Biochemist: The target is ADP-ribosylation factor from Hexamita inflata: MGSCCSFKTDLRVLLRGLDASGKTSILYKLFLNEIVNTIPTIGFNVETFKHKRHRVTFWDLGGSTHLRQLWFRYYQNTDFIIYVIDSSETAQYRINEVKEEIHEISNNNLIKDLPLVILANKSDIQKLSTEEIIDLYNLDSINQVCKIFSTSIYDRESILSVVDWICTV

The starting minibinder is: NEADWRLLDEILDLRADIRERISETPAHREELMALLQEGQALKNSFFMKMANGEVTDEVFEESERKYEDIRRRFRAL

Structural biologist: Every structure and outcome here comes from comparing computed models, not from measurement.

Biochemist: What does E2A+I22V+A51V do to the binder? E2 has no steady partner, I22 grazes target I35, and A51 grazes target L70.

Structural biologist: Predicted binding is essentially unchanged, so the start remains the baseline. V51 reaches target L70 and Y74 with no evident net benefit, while A2 and V22 make no lasting contact.

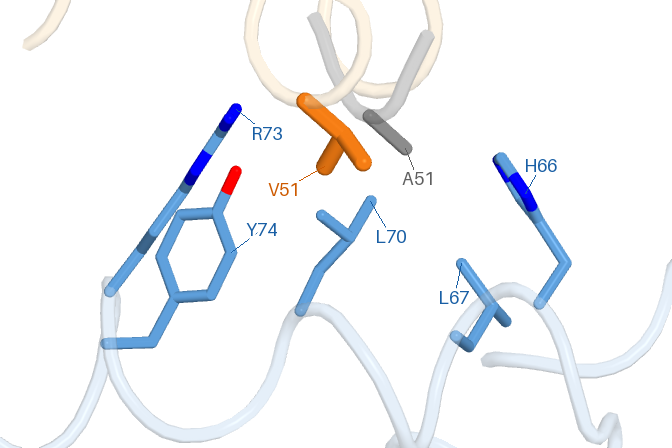
A51V near target L70 and Y74, with the old side chain gray, the new one orange and target residues blue. Here and below, any dashes link polar atoms that lie close in one sampled model; a bond that most other predictions lack is treated as absent in the text.

Biochemist: And R19Y+N44F? R19, in the first helix, lies against target F31 and L32, pairs with E47 and hydrogen-bonds to the T48 backbone. N44, in the second, meets the target's F44.

Structural biologist: That is a predicted gain, and both edits enter the baseline. The binder shifts: Y19 lies against target Y28, F31 and L32 and hydrogen-bonds to E47, while binder F44 covers target I42 and F44. Rings probably suit these greasy patches, though the credit can't be divided.

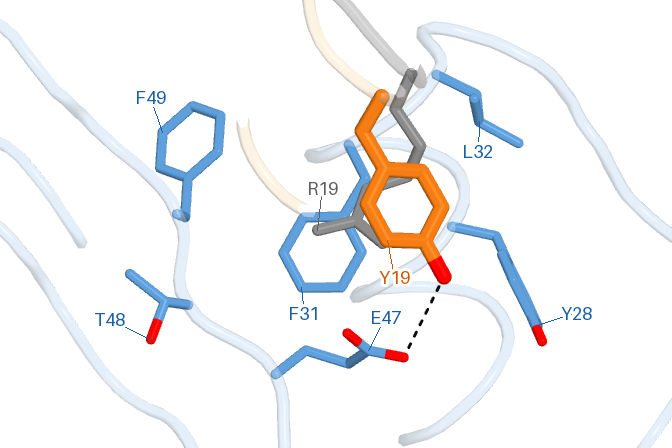
R19Y beside target Y28, F31, L32 and E47.

Biochemist: What about W5F+Y19R+F44S? W5 rests on target W59, L70 and R73, and the other two rings cover the patches you just described.

Structural biologist: Predicted binding is weaker. F5 moves to target R73 and Y74, R19 regains its salt bridge but misses Y28, and S44 only skims target F44. Less buried nonpolar surface is the likely cost.

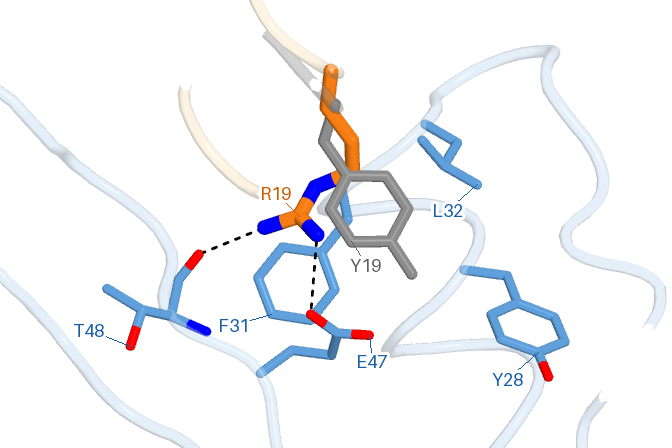
Y19R beside target Y28, F31, L32 and E47.

Biochemist: And W5F+A16Q+Y19L? W5 and Y19 sit as before, and A16 nestles against target T48 and K50.

Structural biologist: A large predicted loss. The model cannot place this binder reliably, so there are no contacts to explain it.

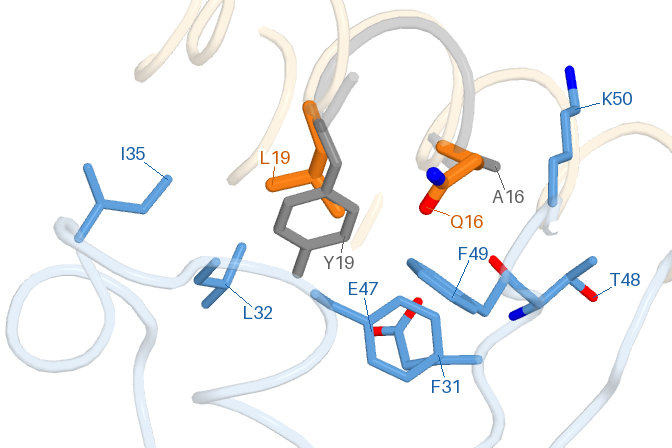
Y19L and A16Q near target F31, L32, T48 and K50.

Biochemist: How does D9E+Y19R fare? D9 only brushes target R12 and R55, while Y19 has its hydrophobic patch and its bond to E47.

Structural biologist: It is a much poorer predicted binder. E9 pairs with target R12 and R19 with E47, but binder I22 and S23 leave target L32. Salt bridges apparently don't repay the lost packing.

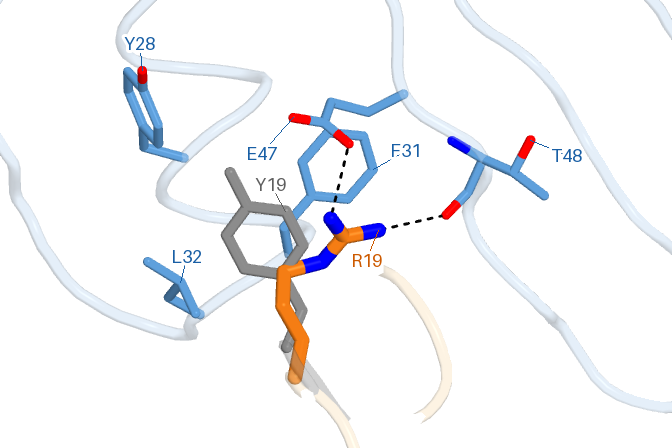
Y19R with target F31, L32, E47 and T48.

Biochemist: What of D17Q+F47D? D17 pairs with target K50, and F47 sits among target F44, W59, L61, L67 and L70.

Structural biologist: Predicted binding is far weaker. Q17 loses the salt bridge, and D47 hardly reaches the pocket walls. A carboxylate is probably costly in such oily surroundings.

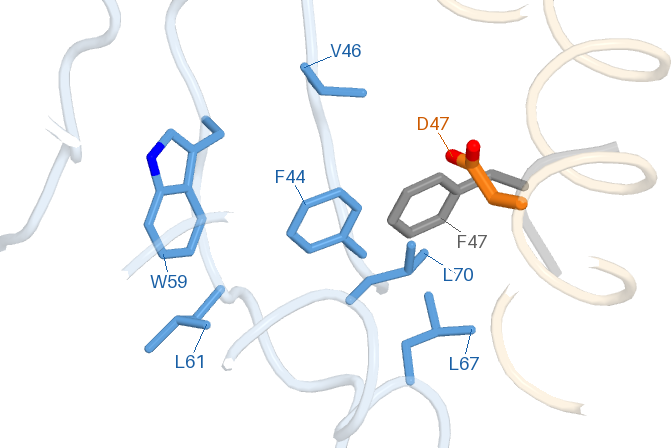
F47D among target F44, W59, L67 and L70.

Biochemist: And A16L+Q40N+F47Y? A16 lies against target T48 and K50, Q40 grazes target E47, and F47 fills that pocket.

Structural biologist: The predicted loss is large. No trustworthy arrangement emerges, so the cause stays open.

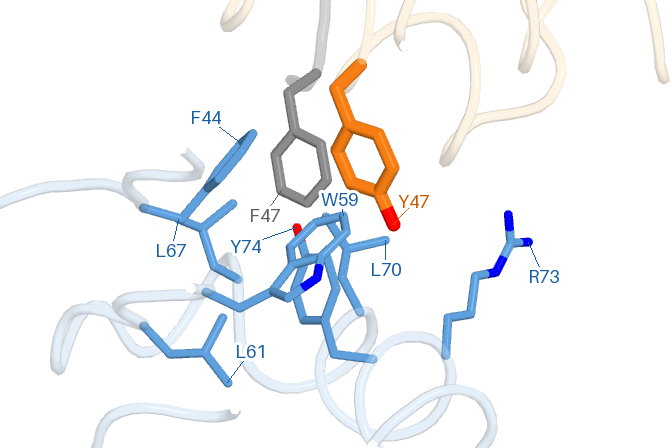
F47Y near target F44, W59, L70 and Y74.

Biochemist: Take Y19R+Q40E+F47W. Y19 and Q40 both neighbor target E47, and F47 again starts in its pocket.

Structural biologist: This variant is a far poorer predicted binder. R19 gives up target Y28, E40 puts a negative charge beside E47, and W47 meets L67, L70 and Y74 instead of F44 and W59. Repulsion and excess bulk may both contribute.

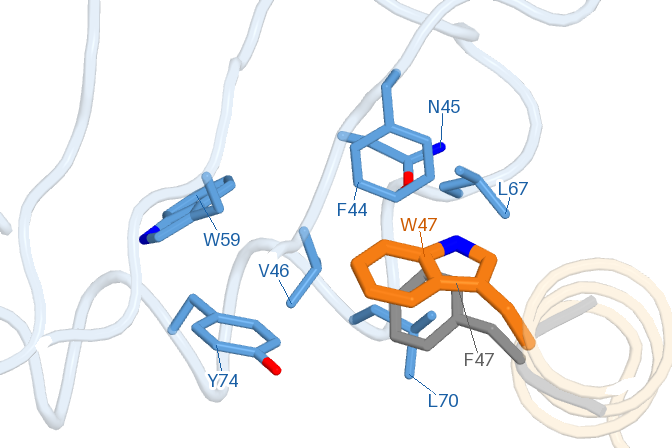
F47W among target F44, W59, L67, L70 and Y74.

Biochemist: What happens with Y19F+K43G? Y19 hydrogen-bonds to target E47. K43 forms a salt bridge with E47, leans on V46 and bonds to its backbone.

Structural biologist: Predicted binding becomes much weaker. The binder shifts, F19 keeps the packing without the hydrogen bond, and G43 has no stable partner. Both bonds to target E47 are gone, and glycine may also loosen the helix.

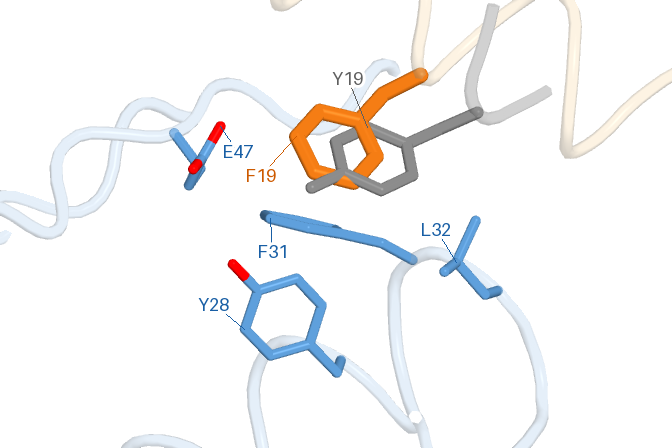
Y19F beside target Y28, F31, L32 and E47.

Biochemist: And A16V+I22L+K43R? A16 touches target T48 and K50, I22 touches L32, and K43 holds V46 and E47.

Structural biologist: A large predicted loss. The new residues all keep those partners, so their own contacts don't explain it. Elsewhere, binder W5 leaves target W59 and D17 leaves K50, perhaps because extra bulk alters the seating.

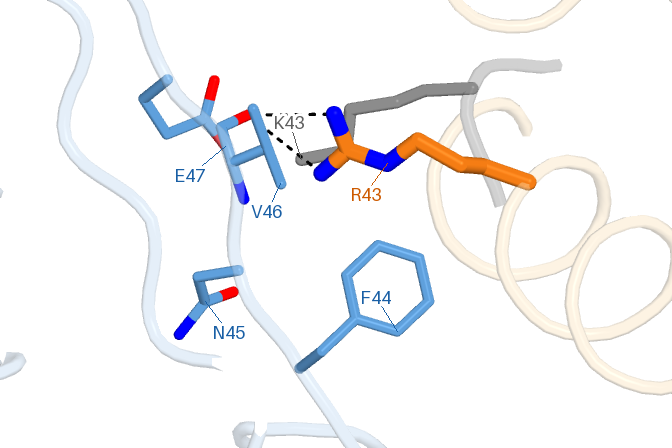
K43R beside target F44, V46 and E47.

Biochemist: What about Y19W+M48H? Y19 spans target Y28, F31, L32 and E47, and M48 rests on target F44 and H66.

Structural biologist: It is a poorer predicted binder. W19 keeps the hydrophobic partners but loses target E47, and H48 only skims H66. Either loss could be responsible.

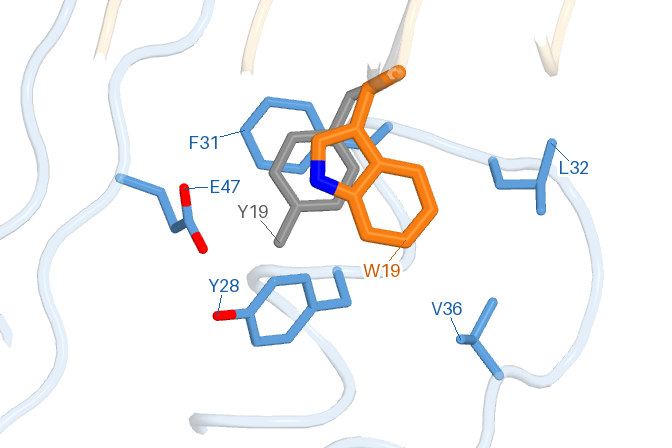
Y19W beside target Y28, F31, L32 and E47.

Biochemist: And L12A+F44W? L12 leans on target V46, and the binder's F44 on target I42 and F44.

Structural biologist: Predicted binding is far weaker. A12 lets go of target V46, and W44 lies on I42 and G43 instead of target F44. Alanine is probably too short, and the larger ring evidently doesn't compensate.

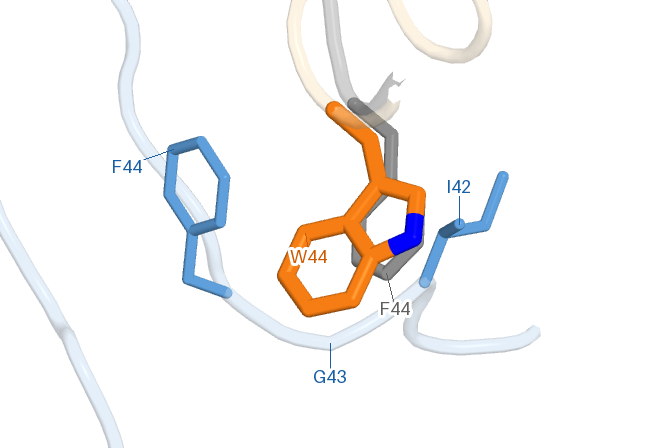
F44W beside target I42, G43 and F44.

Biochemist: What does D9Y+S23L+F47L do? D9 brushes target R12 and R55, S23 touches L32, and F47 occupies the pocket around W59.

Structural biologist: Predicted binding is stronger, and all three edits join the baseline. Y9 hydrogen-bonds to target R12 and rests on T57, L23 spreads across F31, L32 and N33, and L47 retains F44, W59 and L70. Broader coverage along the first helix may explain it, but no edit is isolated.

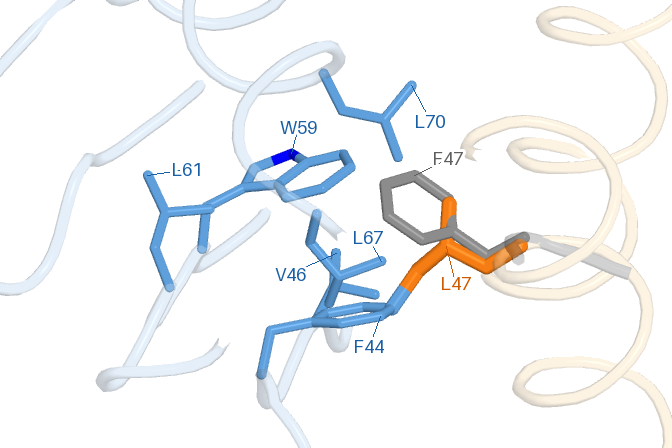
F47L among target F44, W59 and L70.

Biochemist: And Y19D+L47I+M50S? Y19 now meets target F31, L32 and E47, L47 has the contacts you just named, and M50 grazes target L70.

Structural biologist: The result is a large predicted loss. D19 scarcely reaches target F31, I47 misses W59, and S50 has no steady partner. Both hydrophobic patches seem less well covered.

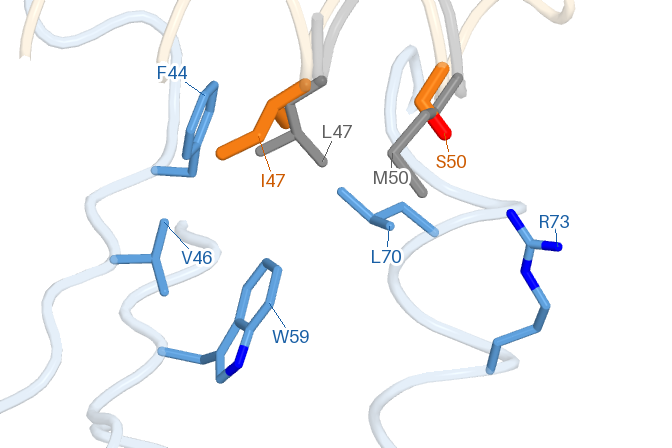
L47I and M50S near target F44, W59 and L70.

Biochemist: How about L36Q+M50L? L36 only grazes target L32, and M50 target L70.

Structural biologist: Predicted binding holds about level, and the baseline stays. Neither new residue keeps a contact, suggesting both positions are peripheral. Binder Y19 loses target E47 while K43 gains a bond to N45, possibly an even trade.

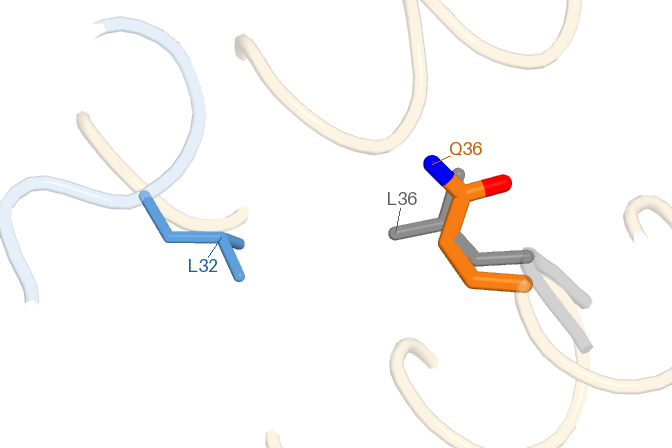
L36Q near target L32.

Biochemist: And N1H+A16M+Y19V? N1 brushes target R73, A16 sits against T48 and K50, and Y19 against F31, L32 and E47.

Structural biologist: This is a much poorer predicted binder. H1 still brushes target R73, but the binder moves: M16 reaches F31, F49 and K50, V19 meets F31 and I35, and binder I22 and L23 leave target L32. Swapping small and large side chains probably unseats the helix.

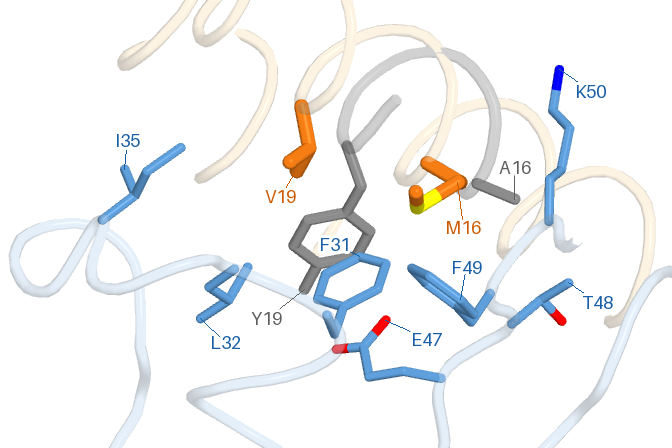
Y19V and A16M near target F31, I35, F49 and K50.

Biochemist: What of K43G+F44Y+L47K? K43 holds target V46 and E47, binder F44 now only grazes target I42, and L47 sits in the pocket.

Structural biologist: Predicted binding is much weaker. Y44 settles against target I42, but G43 loses its partners and K47 makes only glancing contacts. Losing the lysine's bonds while putting charge into an oily pocket is the likely reason.

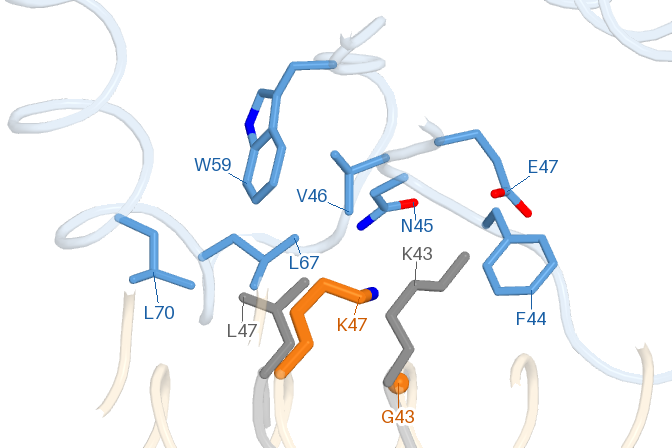
L47K and K43G near target V46, E47, W59 and L70.

Biochemist: And R15M+D17E+L47F? R15 pairs with target E47, D17 with K50, and L47 touches target F44, W59 and L70.

Structural biologist: A predicted loss. Both salt bridges go, and F47 keeps only target W59. Phenylalanine served in earlier baselines, so the lost charge pairs may matter more than the ring.

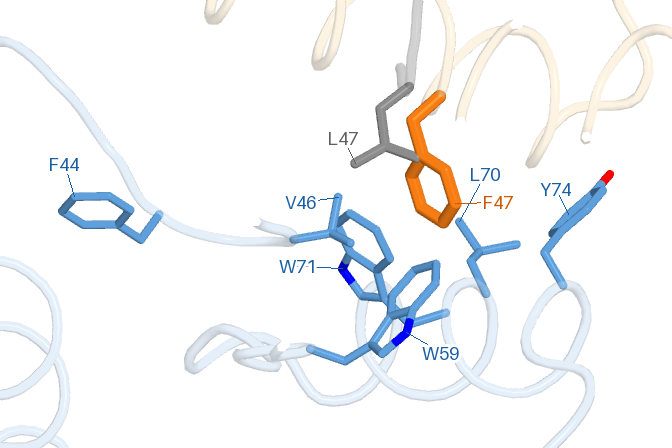
L47F among target F44, W59 and L70.

Biochemist: Which design is best overall?

Structural biologist: The one carrying D9Y+R19Y+S23L+N44F+F47L, a far better predicted binder than the start, with a confidently modelled interface: NEADWRLLYEILDLRADIYERILETPAHREELMALLQEGQALKFSFLMKMANGEVTDEVFEESERKYEDIRRRFRAL

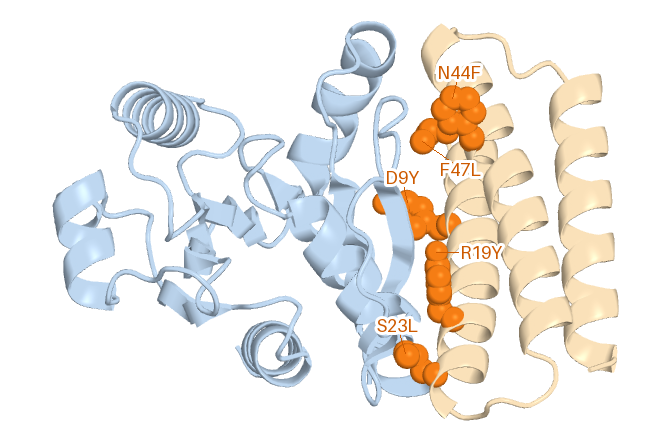
The final complex, with the target pale blue, the binder pale orange and side chains that differ from the start as orange spheres.

Biochemist: So what does this target want?

Structural biologist: The predictions favor covering two hydrophobic patches. Target F31 and L32 take binder Y19, whose hydroxyl can also reach E47, flanked by I22 and L23. The patch around target F44, W59 and L70 takes leucine or phenylalanine at binder 47, with W5, L8, M48 and A51 nearby. Binder L12 covers target V46, Y9 engages R12 and T57, and 16 seems best kept small. Binder F44 arrives with a predicted gain but makes little final contact.

They also favor complementary charges: binder R15 and K43 against target E47, D13 against R55, D17 and E20 against K50, and R29 against E34. They disfavor charge at binder 47, an acid at 40, glycine at 43, and replacing Y19 or shrinking W5 or L12. Since the edits all come in groups, each preference is an inference.